Side-chain swaps in a minibinder against a Halobacterium cupin domain-containing protein

The surface covered by the binder on its target, a cupin domain-containing protein from Halobacterium, comprised a largely hydrophobic pocket, a neighbouring group of loops bearing acidic side chains, and a C-terminal tail of mixed acidic and nonpolar residues. The binder was a 92-residue miniprotein. All structures were computed, and each effect came from comparing modelled interfaces, with nothing measured.

Target sequence: MTASETASHVVRRASDVEYETVDAADGMRKGVLLDDSDGAPNFAMRRFVLESGASVPEHTNEVEHEQYVLAGEYTVGIEGETYEVSAGDSLLVPAGAVHWYENDGDEEGAFICVVPNGDDSIELVE

Starting binder sequence: MESIEELIDRMVEKALEKAKEGLLRFRFRFEGNVVNAVVRDLPDGSIRVVLRIYDEEDPDSDEFIEALVTVREEDGKLVTEKTISLAKNDDF

Folding the sequences together gives this model.
């Protein structure tokens, strides 16, 4: 970046989003909608697709995930509790929470996931 | 000679100490390691501690040791249950 460059606004068309397979999961694809490379310093917005039959193993994340379900009906496990979710539902998966997903339905599932960029971790000196 | 499990127990103790001071997400150095810690209360009253442990010389590795720990206090004693694994950050 040259000195004096000004951040610009972004409108990303759905057809311009590139989706990639999530290697650690079965049947999950990820599209980054907006992130810090677009000039959004605090959060990344991602759209995930859960194909019919998708299975995402138990995992944790260092930051909280805020989600909004766009399509489909699928199962989410969070800290030992199981939830059936569908379009219009919202979820908070806290930092460090064990969670997983499973789409046993016939239709594709999809959700928006917003995460902080993670720069706010406190480094201890000892 | 200390086992990896014993080393992790000491990391958890430090993480719990800092959580009592109000720090819930933080990073510290510990005996040649860099440790990222997340501490949260669970609904049943126990405490979840998640550690991601990196070699000090490679703290940005995609691979790390993960300790998933649940801690309860019973009669002034800490009772812990933990799962230790080699994990990889897939960012999902």
């Amino acid at each position: 970046m040259t000195a004096s460059e000004t951040a610009s606004h972004v409108v990303r068309r759905a057809s311009d989003v590139e989706y990639e397979t999530v290697d650690a999961a079965d049947g999950m694809r990820k599209g980054v909608l907006l992130d810090d490379s677009d000039g959004a310093p605090n959060f990344a917005m991602r759209r995930f697709v859960l194909e019919s039959g998708a299975s995402v193993p138990e995992h944790t994340n260092e930051v909280e995930h805020e989600q909004y379900v766009l399509a489909g009906e699928y199962t989410v496990g969070i800290e030992g509790e199981t939830y059936e979710v569908s379009a219009g539902d919202s979820l908070l998966v806290p930092a460090g929470a064990v969670h997983w997903y499973e789409n046993d339905g016939d239709e594709e599932g999809a959700f928006i996931c917003v995460v902080p960029n993670g720069d706010d971790s406190i480094e201890l000196v000892e | 000679m200390e086992s990896i499990e014993e080393l992790i127990d000491r990391m958890v103790e430090k993480a719990l100490e800092k959580a009592k001071e109000g720090l819930l997400r933080f990073r510290f150095r510990f005996e040649g390691n860099v440790v990222n810690a997340v501490v949260r209360d669970l609904p049943d009253g126990s405490i979840r501690v998640v550690l991601r442990i990196y070699d000090e010389e490679d703290p940005d590795s995609d691979e790390f040791i993960e300790a998933l720990v649940t801690v309860r206090e019973e009669d002034g004693k800490l009772v812990t249950e933990k799962t230790i694994s080699l994990a990889k950050n897939d960012d999902f």

In the starting model, the binder's first strand paired with the target's tail, its next strands lay across the loops, and its terminal F92 sat in the pocket. Below, target residues are marked as such, and all others belong to the binder.

Candidate 1 carried R25K+F28Y in strand 1. R25 had hydrogen-bonded to the backbone of target E62 and formed a salt bridge with target D120, while F28 lay against target L124. This binder was predicted to bind more strongly than the start, and both swaps were kept. K25 retained the arginine's interactions and added contacts with target A95 and S121, a salt bridge to target D119 and backbone pairing with target I122. Y28 still touched target L124. Lysine may have fitted the tail better, although neither swap was tested alone.

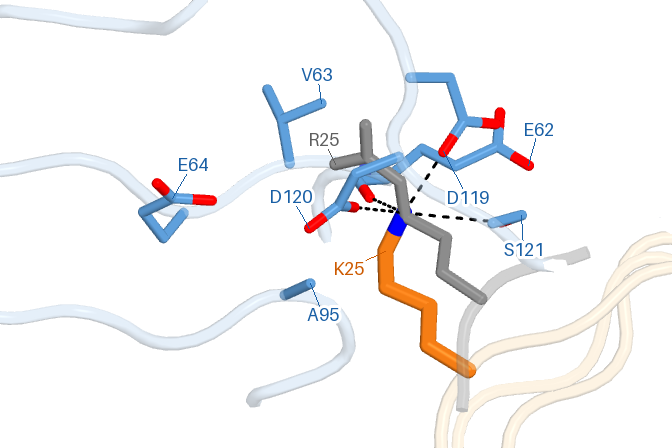
R25K beside target E62, A95 and D119 to S121, with the old side chain gray, the new one orange and target residues blue. Throughout, dashed lines are the polar contacts of just the one model drawn; some don't hold up in repeat predictions, and the text doesn't count them.

Candidate 2 introduced D62E at a loop position with no stable target contact. The predicted binding call was essentially no change, and the swap was not retained. The longer side chain did not engage the target either.

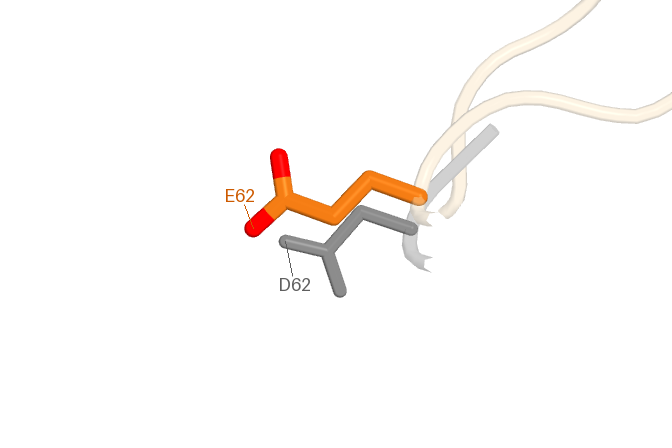
D62E, with no target residue near enough to be drawn.

Candidate 3 combined F26L+L42R+E66Y. F26 in strand 1 had rested on target I122 and L124, L42 in strand 2 had touched target E79, and E66 in strand 4 had hydrogen-bonded to target T60. The prediction classed it as strongly affinity-reducing, and it was dropped. The binder could not be placed reliably, so the responsible swap remained unknown.

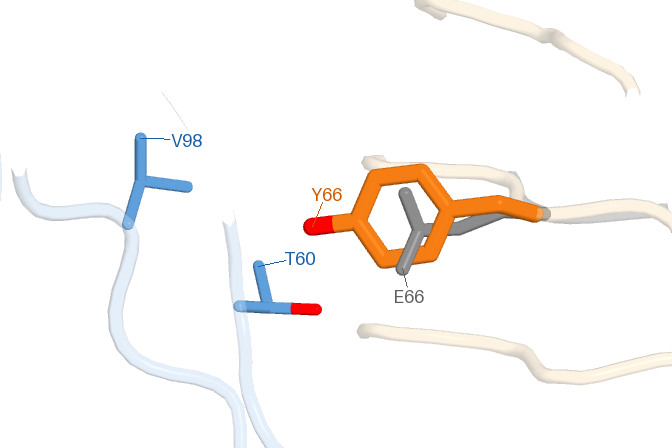
E66Y overlaid on the earlier design's pose, near target T60 and V98.

Candidate 4 made the swap N33Y at a strand 2 position that had no lasting contact with the target. Its predicted binding outlook was neutral, and N33 stayed. The tyrosine likewise found no steady partner.

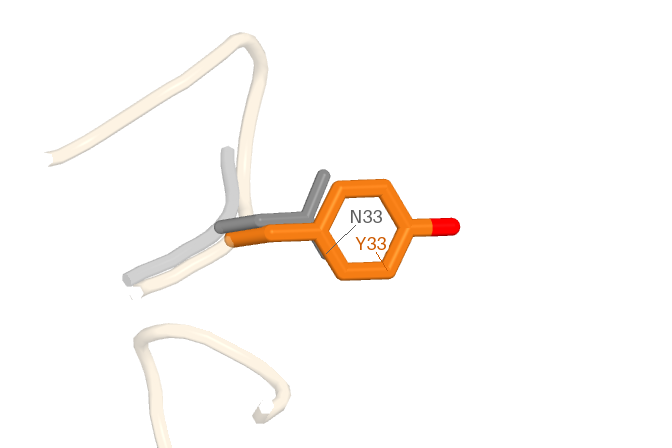
N33Y, with no target residue within drawing distance.

Candidate 5 carried R48Y+D91G. R48 in strand 3 had formed a salt bridge with target E79, and D91 in the terminal loop had paired with target K30 and R46. This binder was predicted to bind far more weakly than the best design so far and was set aside. No dependable complex emerged, possibly because complementary charges were removed from separate parts of the interface at once.

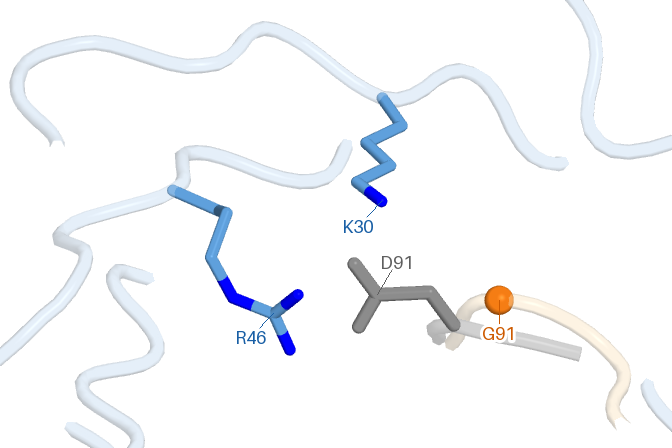
D91G beside target K30 and R46.

Candidate 6 introduced E66Q where the glutamate had hydrogen-bonded to target T60. The computed binding call was no appreciable change, and E66 remained. Glutamine preserved the hydrogen bond, suggesting that a neutral polar group sufficed in this design.

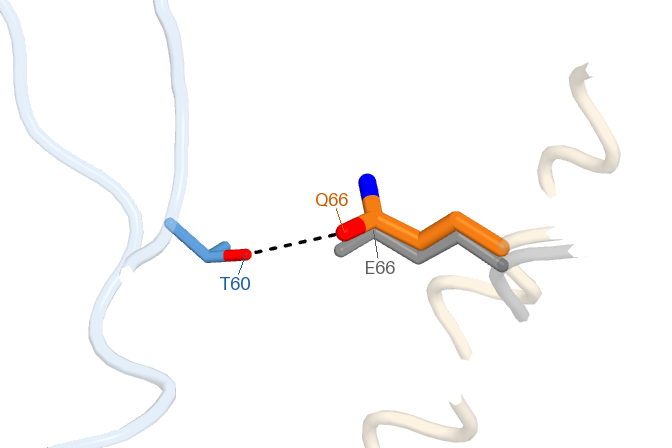
E66Q beside target T60.

Candidate 7 combined N36G+R48L. N36 in strand 2 had hydrogen-bonded to target E62 in the starting model, and R48 had paired with target E79. It was classed as sharply reducing predicted affinity and was not kept. Its position on the target was uncertain. Leucine cannot form a salt bridge and glycine tends to destabilize strands, so either swap could have contributed.

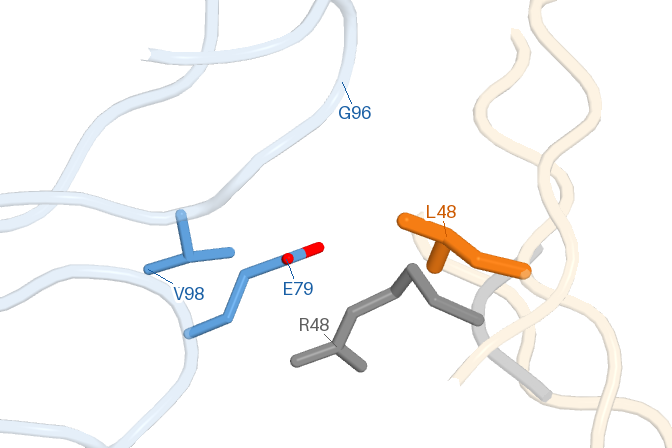
R48L near target E79, G96 and V98.

Candidate 8 carried K25L+R40E. K25 had bridged to target D119 and D120, while R40 in strand 2 had paired with target E79 and touched target P94. The modelled binding outlook was strongly negative, and the swaps were discarded. No reliable arrangement was found. Removing positive charges from beside an acidic surface, and adding a negative one, plausibly spoiled the electrostatic match.

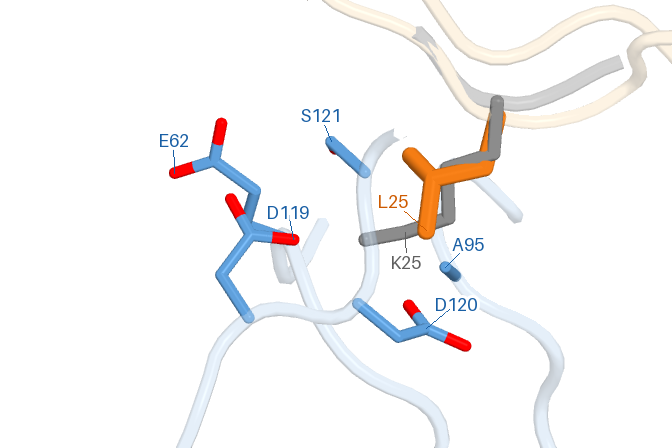
K25L overlaid on the earlier design's pose, near target E62, A95 and D119 to S121.

Candidate 9 combined V50S+T80L+F92I. V50 in strand 3 had touched target G96, T80 in strand 5 had no stable contact, and F92 had nestled among target V22, A24, M28, F48, V56 and H59. This binder was predicted to bind more strongly than the best design so far and replaced it. S50 added a hydrogen bond to the backbone of target G96, I92 lay against target V22, F48 and H59, and L80 stayed out of contact. The serine hydroxyl offered a plausible explanation, but the swaps' contributions could not be separated.

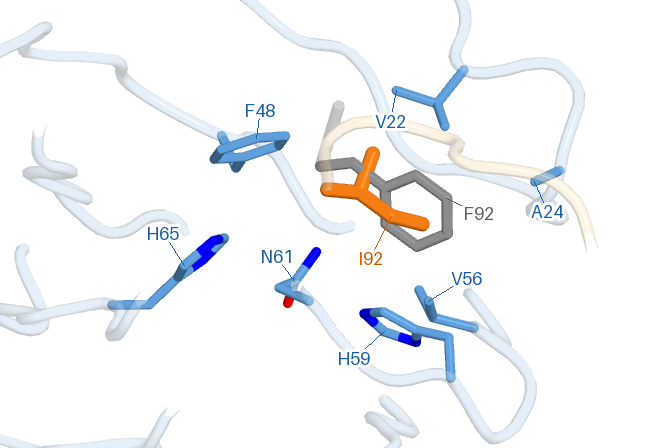
F92I among target V22, A24, F48, V56 and H59.

Candidate 10 repeated E66Q in the updated design, where E66 both hydrogen-bonded to and rested against target T60. The predicted binding call was a loss, so E66 was retained. Q66 kept the hydrogen bond without the close packing, and K25 lost its contact with target A95 and its hydrogen bond to target S121. Since the same swap had been neutral earlier, its effect apparently depended on the rest of the interface.

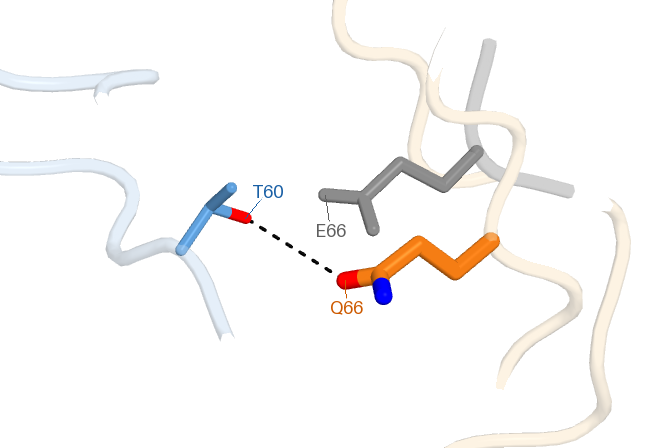
E66Q next to target T60.

Candidate 11 introduced D90L in the terminal loop, where the aspartate had touched target A24. The prediction classed it as affinity-enhancing, and it was carried forward. L90 reached target H59 as well as target A24. Elsewhere, R52 gained a salt bridge to target E62 and D91 lost its bridge to target R46. A nonpolar side chain probably suited the pocket's rim better than a carboxylate, which is costly to shield from water.

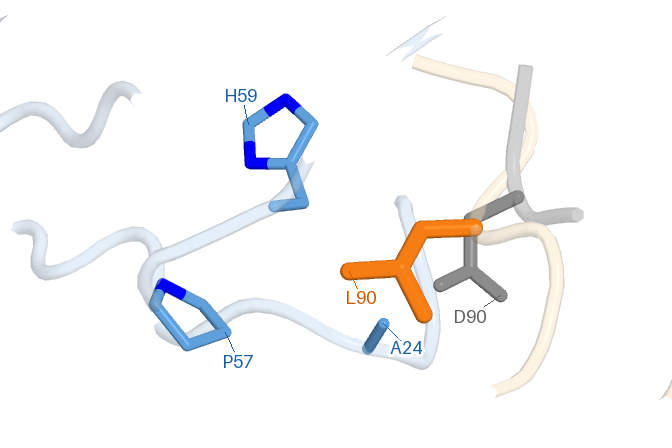
D90L beside target A24, P57 and H59.

Candidate 12 made the swap R27P in strand 1. R27 had formed backbone hydrogen bonds with target I122 and L124 and salt bridges with target D119 and E123. Its predicted binding outlook was strongly negative, and R27 stayed. P27 still touched target I122 and L124, but the salt bridges vanished and backbone pairing moved to target V125. Proline lacks both a charge and a backbone amide hydrogen, which likely disrupted the alignment with the tail.

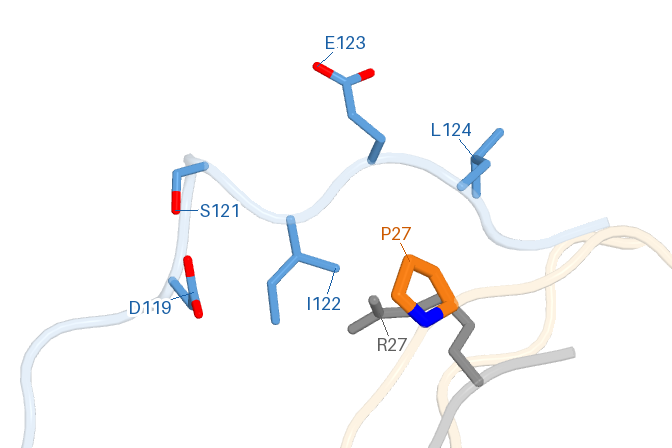
R27P alongside target D119 and S121 to L124.

Candidate 13 carried R27Q+R48F+Y54H. R27 had held the target's tail, R48 had paired with target E79, and Y54 in strand 3 had hydrogen-bonded to target E62. This binder was expected to bind far more weakly than the best design so far and was dropped. Backbone pairing at Q27 shifted to target E123, F48 lay against target G96, and H54 had no steady partner. The combined loss of salt bridges and the tyrosine's hydrogen bond was a likely cause.

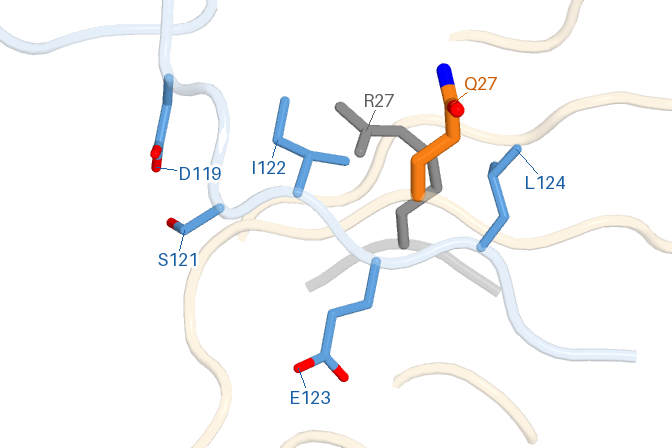
R27Q alongside target D119 and S121 to L124.

Candidate 14 combined L23K+E66A+D91F. The loop residue L23 had only grazed target I122 and L124, E66 had hydrogen-bonded to target T60, and D91 had held target K30 through its backbone and its charge. The computed binding call was a large loss, and none of the swaps was kept. The complex was too uncertain to interpret, although neither alanine nor phenylalanine could have supplied the former polar side-chain contacts.

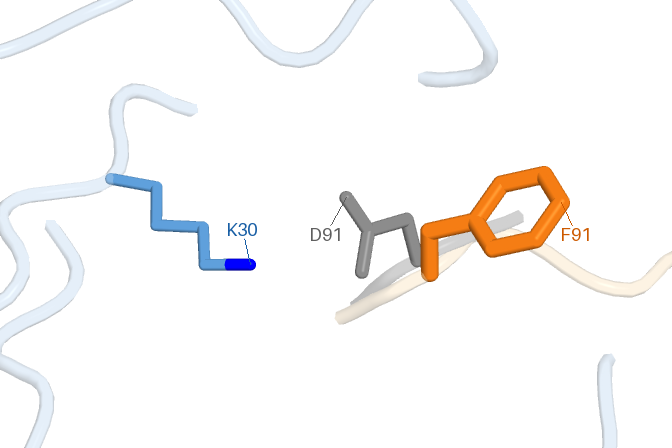
D91F beside target K30.

Candidate 15 carried R40H+I92A. R40 had paired with target E79 and touched target P94 and A97, while I92 had contacted target V22, M28, F48 and H59. It was classed as reducing predicted affinity and was set aside. H40 touched target G96 and A97 without a salt bridge. A92 packed only against target M28, with a new backbone hydrogen bond to target Y101. The emptier pocket, the missing charge pair or both may have been responsible.

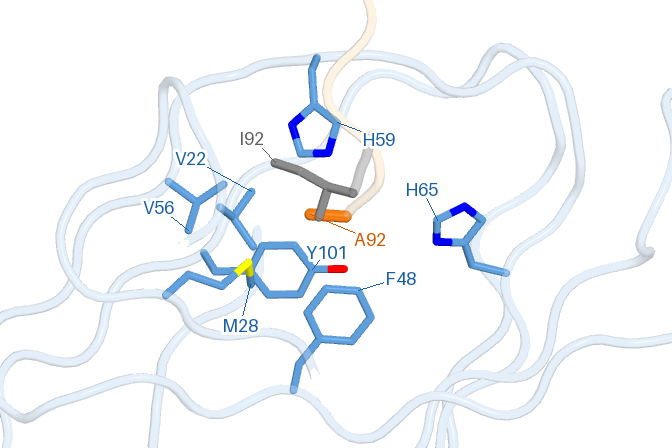
I92A among target V22, M28, F48, H59 and Y101.

Candidate 16 combined Y28L+Y54F+I92N. Y28 had rested on target L124, Y54 had hydrogen-bonded to target E62, and I92 had occupied the pocket. The modelled binding outlook was strongly negative, and the swaps were discarded. L28 still touched target L124, but F54 lost steady contact and K25 lost its backbone pairing with target I122. N92 touched target F48 and hydrogen-bonded to target R46 and N61. Those new bonds apparently did not offset the reduced nonpolar packing and the losses elsewhere.

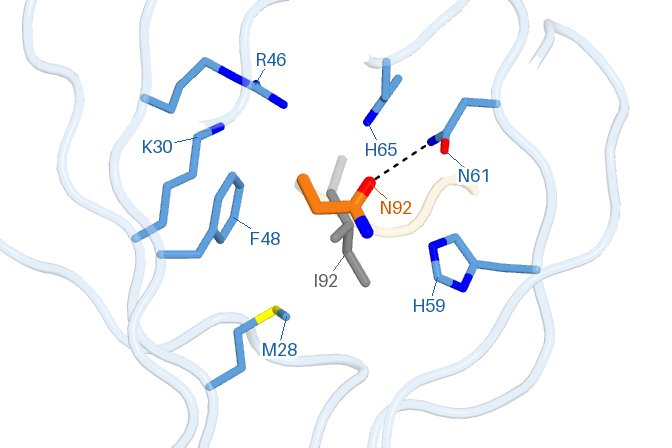
I92N among target M28, R46, F48, H59 and N61.

Candidate 17 carried F26W+E66L+D91T, replacing the residues that had contacted target I122 and L124, target T60 and target K30, respectively. This binder was predicted to bind far more weakly than the best design so far and was not retained. It had no well-defined placement, so crowding by tryptophan could not be distinguished from the loss of polar contacts.

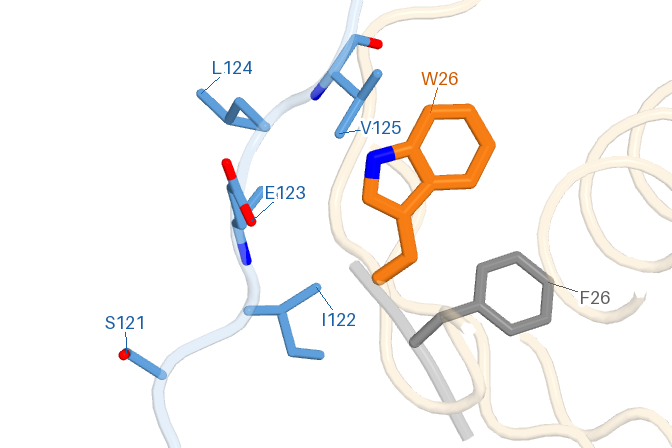
F26W alongside target S121 to V125.

The best design overall was candidate 11, which carried R25K+F28Y+V50S+T80L+D90L+F92I. It was predicted to bind far better than the start, and its interface was modelled with confidence.

Final binder sequence: MESIEELIDRMVEKALEKAKEGLLKFRYRFEGNVVNAVVRDLPDGSIRVSLRIYDEEDPDSDEFIEALVTVREEDGKLVLEKTISLAKNLDI

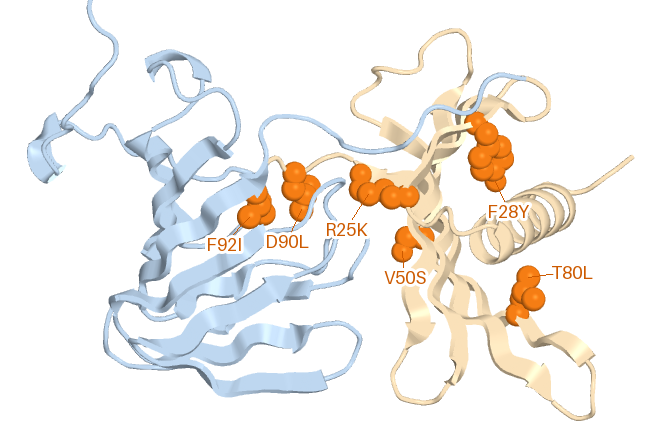
The final complex, with the target pale blue, the binder pale orange and side chains that differ from the start as orange spheres.

Along the target's tail, the predictions favored an intact pairing strand, with positive K25 and R27 facing target D119, D120 and E123, and aromatic F26 and Y28 covering target I122 and L124. Across the loops, they favored R40 and R48 beside target E79, R52 and Y54 beside target E62, a small hydroxyl at position 50 for the backbone of target G96, and E66 beside target T60. At the pocket, they favored sizeable nonpolar side chains at positions 90 and 92, flanking an acidic D91 paired with target K30.

The predictions disfavored proline at position 27 and, in the later design, glutamine at position 66. Candidates that replaced F26 or Y54, removed the charge at 25, 40, 48 or 91, or put a small or polar residue at 92 also had weaker predicted binding, although those swaps were only examined in combination with others.